Designing a minibinder against a DUF4440 domain-containing protein

The target is a DUF4440 domain-containing protein from Eubacteriales, possibly one domain of a longer chain. Its binding site consists mostly of strands and loops, with aromatic, aliphatic and polar side chains.

Target sequence: MGEEAKISELYKDYWDYMIEKNIEGLRNLMSSDYCLYHMTGVKQSADEFIEGLKNGTFYYYSAEHDDIVVSVDGDVATMTGKSRVVAAVYGGGKRSWRLQGDFTLRKENENWKFTSSRASTY

Starting binder, 78 residues: SEEDKKIAIKFLRKEVEEHAKKHGFSKEDERQLRNLVKRFEKSDPKEQARLILEQIDKTTNPKVRELLEKMMISLFLH

The predicted pose of the binder on its target:
């Protein structure tokens, strides 16, 4: 399996783990310095993000991946994922959202890890 | 944090201004969107989300709805 295909599968695993609330799985996909950026530019730590998932601030129900584009340059990579995600926020009703994630990755000990993400819409 | 809130509100005010100009929002729609963002200054994240979702359900303008959906994603979703 090529590096691009491996990274595409990690993005799908990321969403599967979010939906399952598999915290250990999510952390295993993340580098120790992983952080998330909202479109506003506000930075969110992995711990803050995971706490929101654990305490029910976010519920993710399904994801349909419209596009996954990966670019590999040695031991670093970038990718863009565009997915239609059914989610509920702060006890609101389920709604479908068009979520774009722009990720950076680094290969650590032969395993790819997500190092950052930036959220947007498409 | 209060600094993060300031950053987010500045971004959202700019988005309201730009979308209203680009799509020609009515004065009433633009006023409601400006008031919504102003209310975020004294709202916690749960209340911010509730306010946005309420407006998504109320609006009949699909371009206003798109902006409101962008606000939700900007503040809360990954």
């Amino acid at each position: 399996m090529g590096e691009e295909a491996k990274i595409s599968e990690l993005y799908k695993d990321y969403w599967d783990y979010m939906i399952e609330k598999n915290i250990e799985g999510l952390r295993n996909l993340m580098s120790s310095d992983y952080c998330l950026y909202h479109m506003t530019g506000v930075k969110q730590s992995a711990d803050e993000f995971i706490e929101g998932l654990k305490n029910g601030t976010f519920y993710y129900y399904s994801a349909e991946h419209d596009d996954i584009v990966v670019s590999v340059d040695g031991d670093v990579a970038t990718m863009t994922g565009k997915s239609r995600v059914v989610a509920a926020v702060y006890g609101g009703g389920k709604r479908s959202w068009r979520l774009q994630g722009d990720f950076t990755l680094r290969k650590e000990n032969e395993n790819w890890k997500f190092t950052s993400s930036r959220a947007s819409t498409y | 944090s209060e600094e993060d809130k300031k950053i987010a509100i500045k971004f959202l005010r700019k988005e309201v201004e730009e979308h209203a100009k680009k799509h020609g929002f009515s004065k009433e729609d633009e006023r409601q969107l400006r008031n919504l963002v102003k209310r975020f200054e004294k709202s916690d994240p749960k209340e911010q989300a509730r306010l946005i979702l309420e407006q998504i359900d109320k609006t009949t303008n699909p371009k206003v709805r798109e902006l409101l959906e962008k606000m939700m994603i900007s503040l809360f979703l990954h």

All structures and binding outcomes here come from computation, and none has been measured. Each design makes substitutions in the baseline, the best binder so far, and is compared with it.

1. Q: Suppose the binder has glutamate in place of Ile56 and glutamine in place of Leu75. What happens to binding? A: It is predicted to weaken. Glu56 forms a salt bridge with target Arg95, but binder Asp57 loses its own and binder Leu53 stops packing there. Gln75 stays peripheral. The rearrangement around the arginine may be a poor trade, though neither substitution is tested alone.

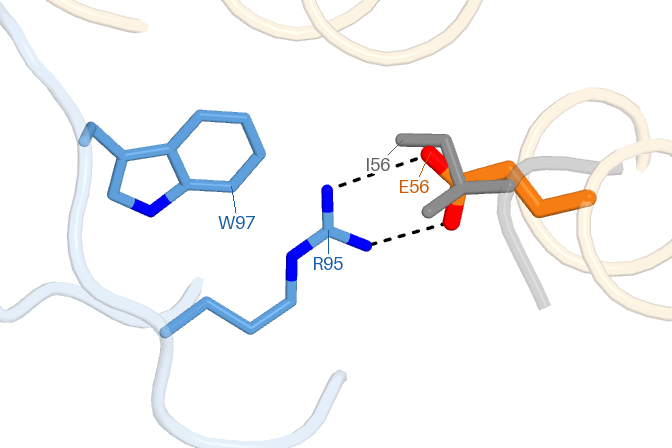
Glutamate (orange) in place of Ile56 (gray), with target Arg95 and Trp97 (blue). Dashes in these pictures mark polar contacts in a single prediction; only those that persist from model to model count as bonds in the text.

2. Q: Should glutamine in place of Asp57 go forward? A: No; it undermines predicted binding. The neutral amide gives up the salt bridge to target Arg95. Binder Glu69 pairs with that arginine instead, apparently without making up the loss.

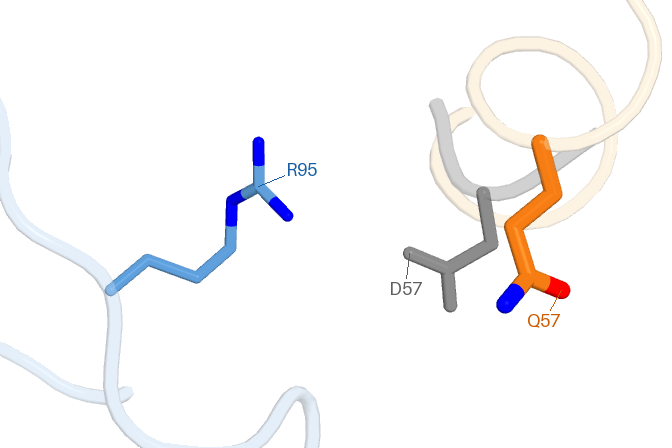
Glutamine in place of Asp57, with target Arg95.

3. Q: True or false: phenylalanine in place of Leu75 with isoleucine in place of Leu77 loosens binding. A: True, as modelled. Phe75 gains contacts with target His38 and Thr40, while Ile77 keeps target Val89, Trp97 and Leu99 but loses Tyr60. Branching nearer the backbone may fit this hydrophobic patch less well.

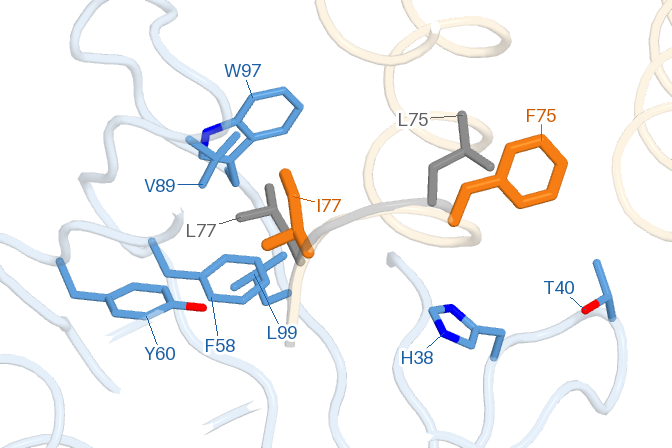
Phenylalanine in place of Leu75 and isoleucine in place of Leu77, with target His38, Thr40, Tyr60 and Trp97.

4. Q: Could glutamine in place of Ile7 and arginine in place of Lys10 boost affinity? A: No, predicted binding stays level. Gln7 still touches target Val42 and adds hydrogen bonds to the backbone of Thr40 and Gly41, perhaps merely replacing bonds to water. Position 10 has no lasting target contact either way.

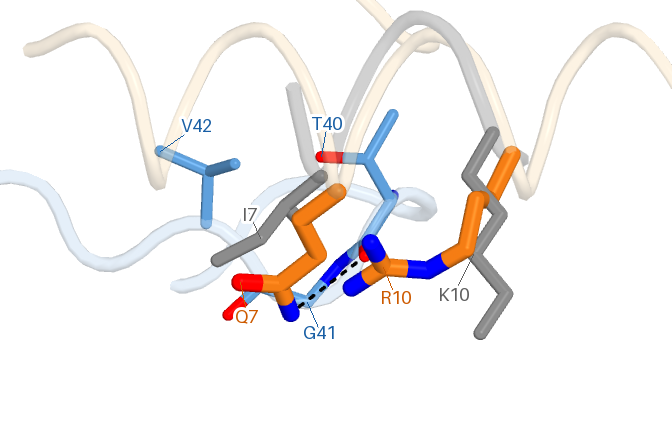
Glutamine in place of Ile7 and arginine in place of Lys10, with target Thr40, Gly41 and Val42.

5. Q: Suppose methionine goes in place of Ile73. What follows? A: Binding is expected to weaken. Met73 keeps target Trp97 and Leu99 but trades Met39 and Ser120 for Thr121. Binder Leu77 also loses target Tyr60 and Val89, suggesting that the change unsettles neighboring packing.

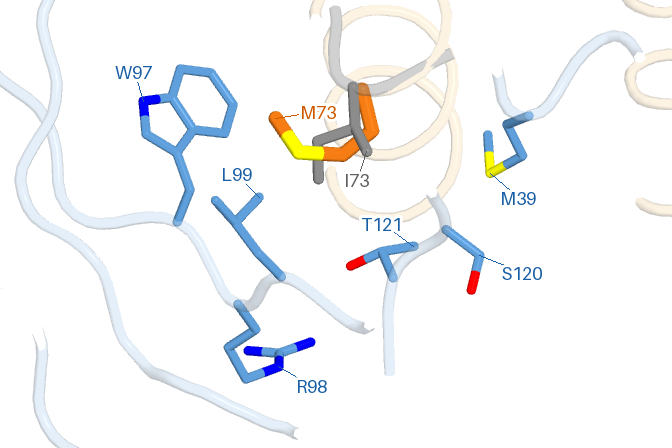
Methionine in place of Ile73, with target Met39, Trp97, Leu99 and Thr121.

6. Q: Should alanine in place of Leu53 and phenylalanine in place of His78 be kept? A: No; computed binding suffers. Little remains of leucine's packing against target Arg95 and Trp97. Phe78 reaches target Tyr14, Trp15 and Phe103, but its ring cannot make histidine's hydrogen bond to Gln44. Either loss could be responsible.

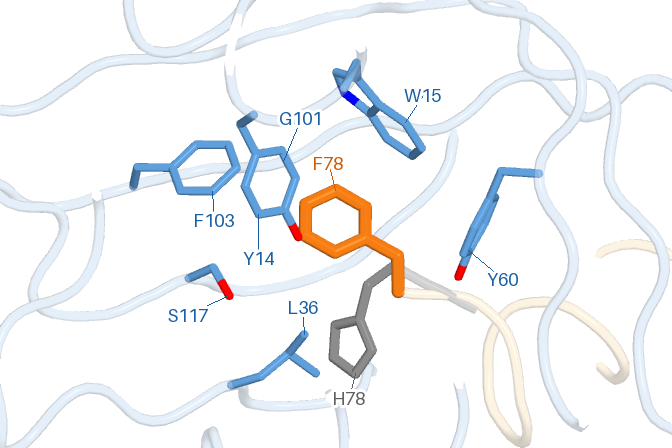
Phenylalanine in place of His78, with target Tyr14, Trp15, Leu36 and Phe103.

7. Q: True or false: with phenylalanine in place of Ala49, the design binds less tightly. A: True, and the predicted loss is large. Alanine sits against target Tyr90, whereas the ring lies on Val89 and Gly92. The salt bridge from binder Asp57 to target Arg95 also breaks, as though the bulk displaces helix 3.

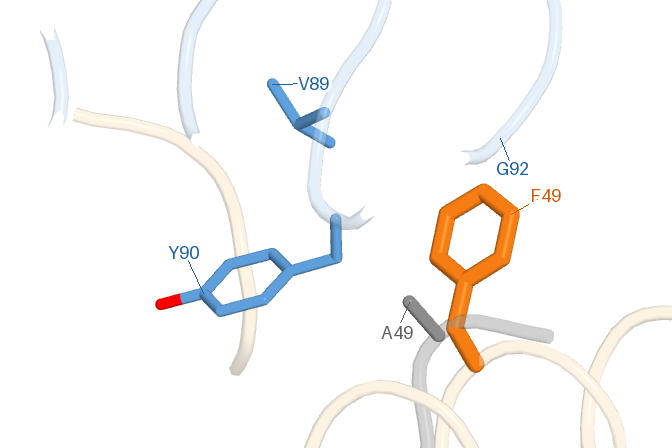
Phenylalanine in place of Ala49, with target Val89, Tyr90 and Gly92.

8. Q: Could leucine in place of Ile73 and glutamate in place of Leu77 strengthen binding? A: No, predicted binding falls sharply. Leu73 keeps most of isoleucine's contacts, but Glu77 leaves target Val89, Trp97 and Leu99 and hydrogen-bonds to His38 and Gln44. Those bonds probably cannot repay the lost hydrophobic packing.

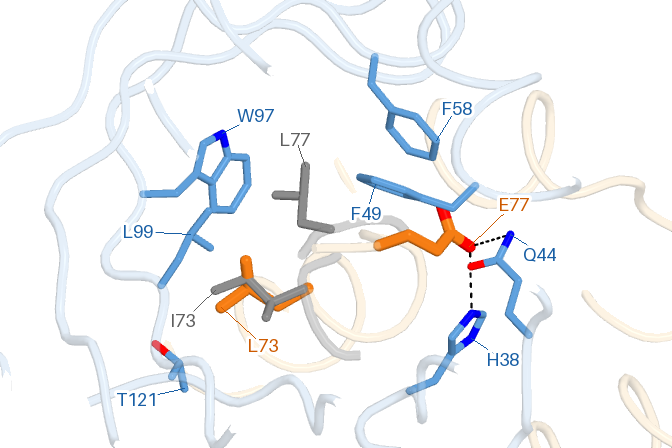
Leucine in place of Ile73 and glutamate in place of Leu77, with target His38, Gln44, Trp97 and Leu99.

9. Q: Suppose the binder takes tryptophan in place of Glu69 and serine in place of His78. How does it fare? A: Modelled binding weakens. Trp69 adds packing on target Arg95, which loses its salt bridge to binder Asp57. Ser78 hydrogen-bonds to target His38 and Gln44 but no longer reaches Leu36 or Ala119. Both changes may contribute.

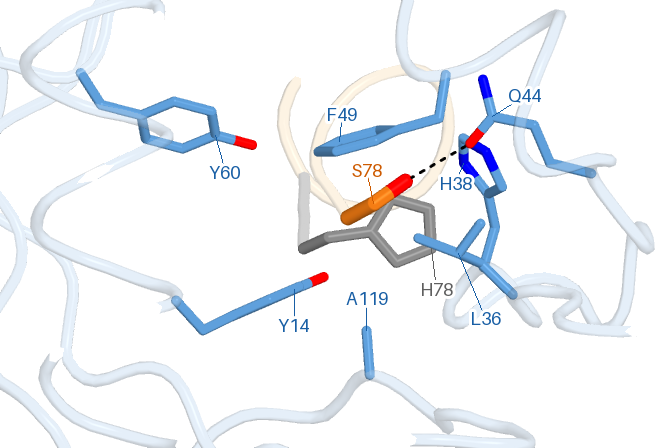
Serine in place of His78, with target Leu36, His38, Gln44 and Ala119.

10. Q: Should tyrosine in place of Ile73 go forward? A: It is optional; predicted binding is about the same, so the baseline stands. Tyr73 keeps target Trp97 and Leu99 and hydrogen-bonds to the Arg98 backbone, which may offset losing Met39 and Ser120.

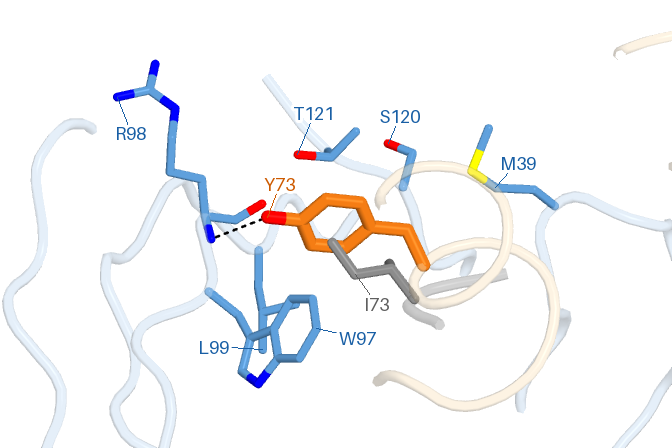
Tyrosine in place of Ile73, with target Met39, Trp97, Arg98 and Leu99.

11. Q: True or false: lysine in place of Ile7 with valine in place of Thr59 weakens binding. A: False; computed binding is roughly equal. Lys7 preserves the contact with target Val42, plausibly through its hydrocarbon stem. Neither residue at position 59 steadily touches the target.

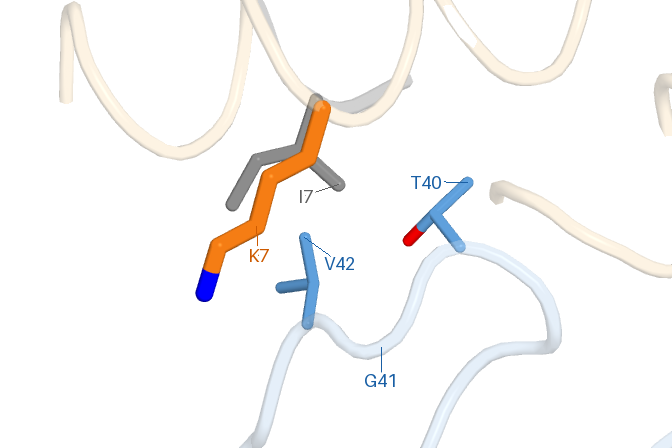
Lysine in place of Ile7, with target Thr40, Gly41 and Val42.

12. Q: Could phenylalanine in place of Leu53 raise affinity? A: No, it is expected to stay level. The ring retains target Arg95 and Trp97 and adds Gly92, while binder Leu77 loses target Tyr60. Extra hydrophobic bulk here seems to bring no net benefit.

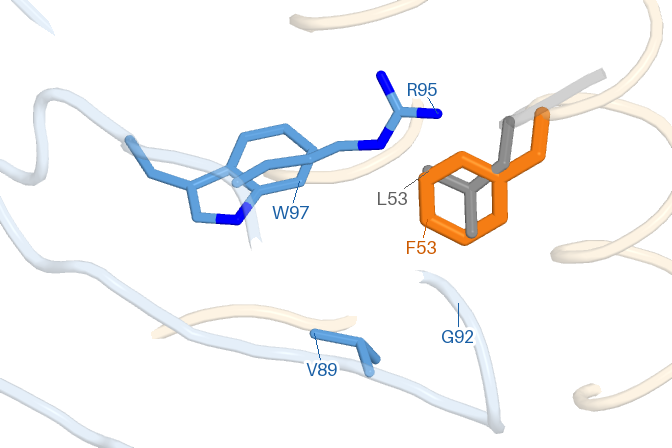
Phenylalanine in place of Leu53, with target Gly92, Arg95 and Trp97.

13. Q: Suppose asparagine goes in place of Asp4. What happens? A: Little change is predicted. Both similarly sized residues rest against target Val42, so the negative charge appears dispensable.

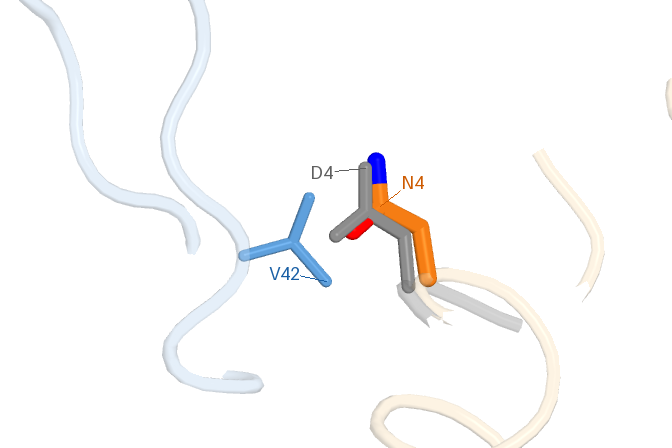
Asparagine in place of Asp4, with target Val42.

14. Q: Should asparagine in place of Ala8 and alanine in place of Ser74 be kept? A: Yes; predicted binding improves, and this design becomes the baseline. Ala74 still packs against target Met39 and adds a hydrogen bond between their backbones. Asn8 only grazes target Thr40, where alanine packed. Alanine's preference for helices may help at position 74, but the two effects cannot be separated.

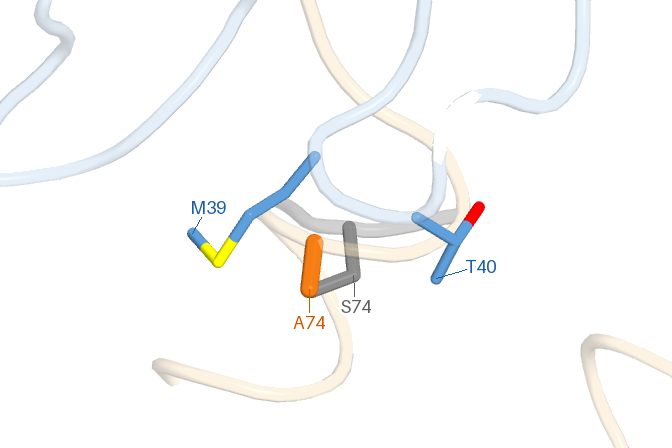
Alanine in place of Ser74, with target Met39 and Thr40.

15. Q: True or false: histidine in place of Phe76 gives looser binding than the baseline. A: False; modelled binding tightens, and the substitution is carried forward. The smaller, polar ring touches target Val89 as well as Tyr90, and binder Asn8 now hydrogen-bonds to target Thr40. Binder Ala74 loses its backbone bond, so the gain may reflect a broader resettling.

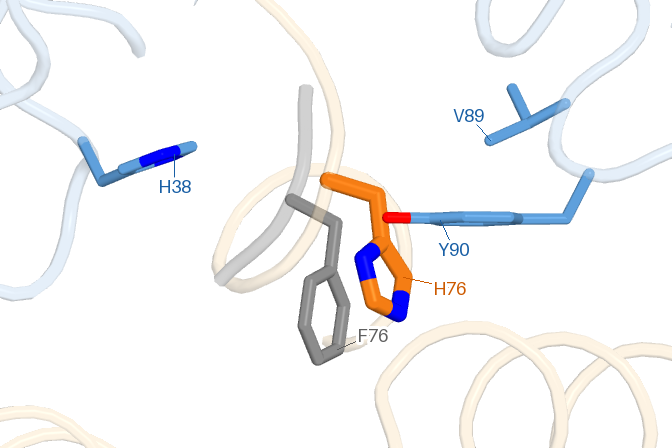
Histidine in place of Phe76, with target His38, Val89 and Tyr90.

16. Q: Could isoleucine in place of Ala74 boost binding? A: No, it reduces predicted binding. Ile74 keeps target Met39 and bonds through its backbone to His38, but binder Ile73 loses its own contact with that methionine. The branched side chain may crowd this loop of the target.

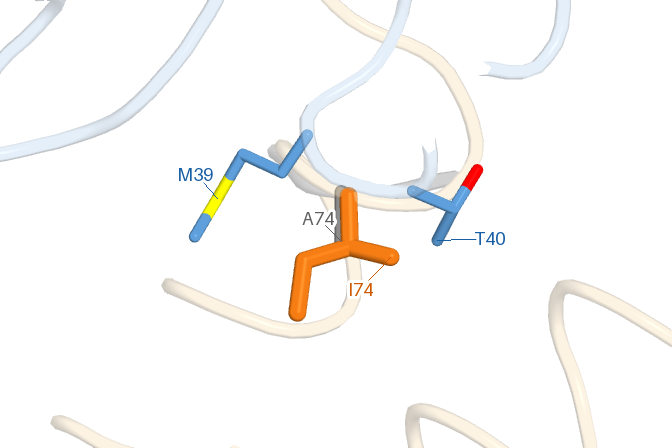
Isoleucine in place of Ala74, with target Met39 and Thr40.

17. Q: Suppose the binder has leucine in place of His76 and tyrosine in place of Leu77. What follows? A: Binding is predicted to weaken greatly. Leu76 retains only target Tyr90, and Tyr77 abandons target Val89, Trp97 and Leu99 for Phe58. Binder His78 loses its hydrogen bond to target Gln44. Tyrosine may be too large for leucine's niche, though it is not tested alone.

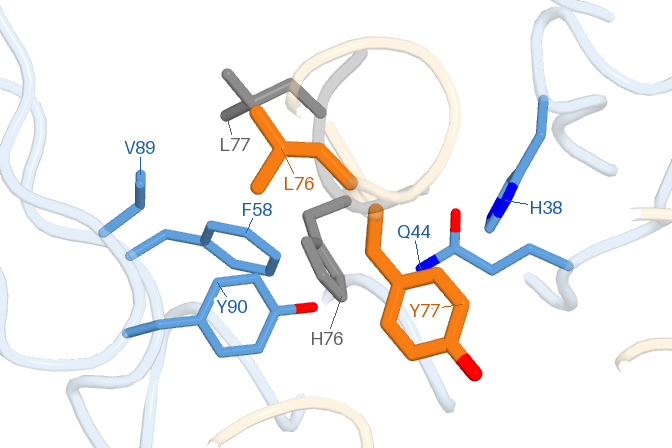
Leucine in place of His76 and tyrosine in place of Leu77, with the old binder overlaid on the new pose beside target Gln44, Phe58, Val89 and Tyr90.

18. Q: Should aspartate in place of Leu53 and lysine in place of Glu69 go forward? A: Yes; computed binding improves, and both join the baseline. Where leucine packed against target Arg95 and Trp97, Asp53 forms a salt bridge with Arg95 and hydrogen-bonds to the Gly93 backbone. Lys69 keeps target Trp97 and adds a hydrogen bond to the Ser96 backbone. The pair seems to match this polar edge better, with each one's share unknown.

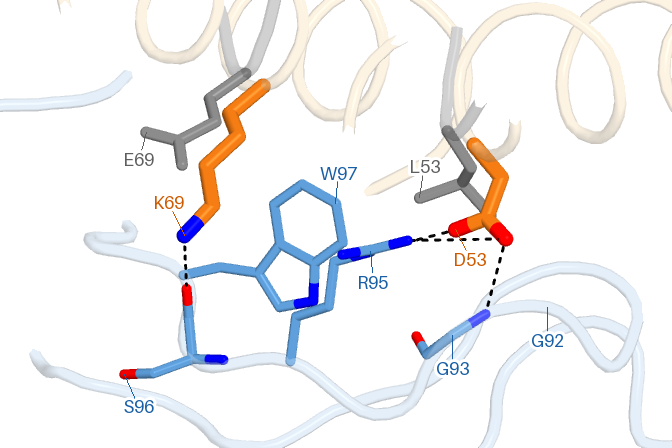
Aspartate in place of Leu53 and lysine in place of Glu69, with target Gly93, Arg95, Ser96 and Trp97.

19. Q: True or false: glutamine in place of Ala49 loosens binding. A: True, by a large predicted margin. Gln49 keeps target Tyr90 and adds Val89, but binder Lys46 loses that tyrosine and binder Asp53 loses target Gly92. As with phenylalanine here, size is the likely problem.

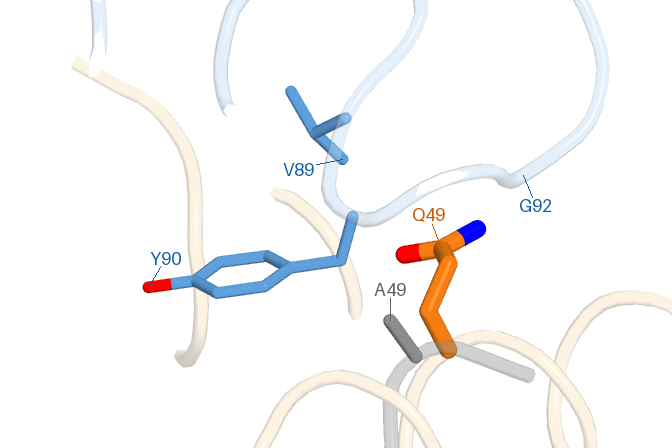
Glutamine in place of Ala49, with target Val89, Tyr90 and Gly92.

The best overall is design 18, carrying Asn8, Asp53, Lys69, Ala74 and His76. It is predicted to bind far better than the start, with a confidently modelled interface.

Final sequence: SEEDKKINIKFLRKEVEEHAKKHGFSKEDERQLRNLVKRFEKSDPKEQARLIDEQIDKTTNPKVRELLKKMMIALHLH

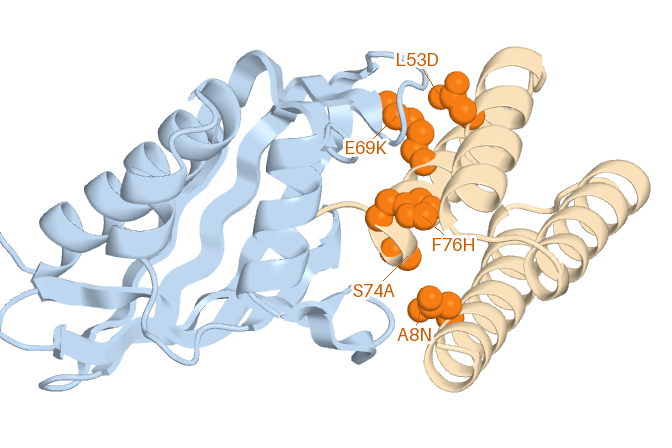
The final complex, with the target pale blue, the binder pale orange and side chains that differ from the start as orange spheres.

The predictions favor a hydrophobic center, with binder Met72, Ile73 and Leu77 covering target Val89, Trp97 and Leu99. Position 73 tolerates tyrosine but fares worse with methionine. Every design replacing Leu77 or His78 loses ground, although each also carries a second substitution. Histidine is favored over phenylalanine at position 76, and at 78 it combines packing with a hydrogen bond to target Gln44.

Around that center, the predictions favor aspartates at binder positions 53 and 57 facing target Arg95, together with lysine at 69. Binder positions 4 and 7 tolerate the polar replacements tried. Alanine suits position 49, against target Tyr90, and position 74, against target Met39, with binder Asn8 bonding to the same loop. The changes to avoid are added bulk at those two alanines, loss of the Asp57 charge, and anything that draws position 77 off its hydrophobic patch.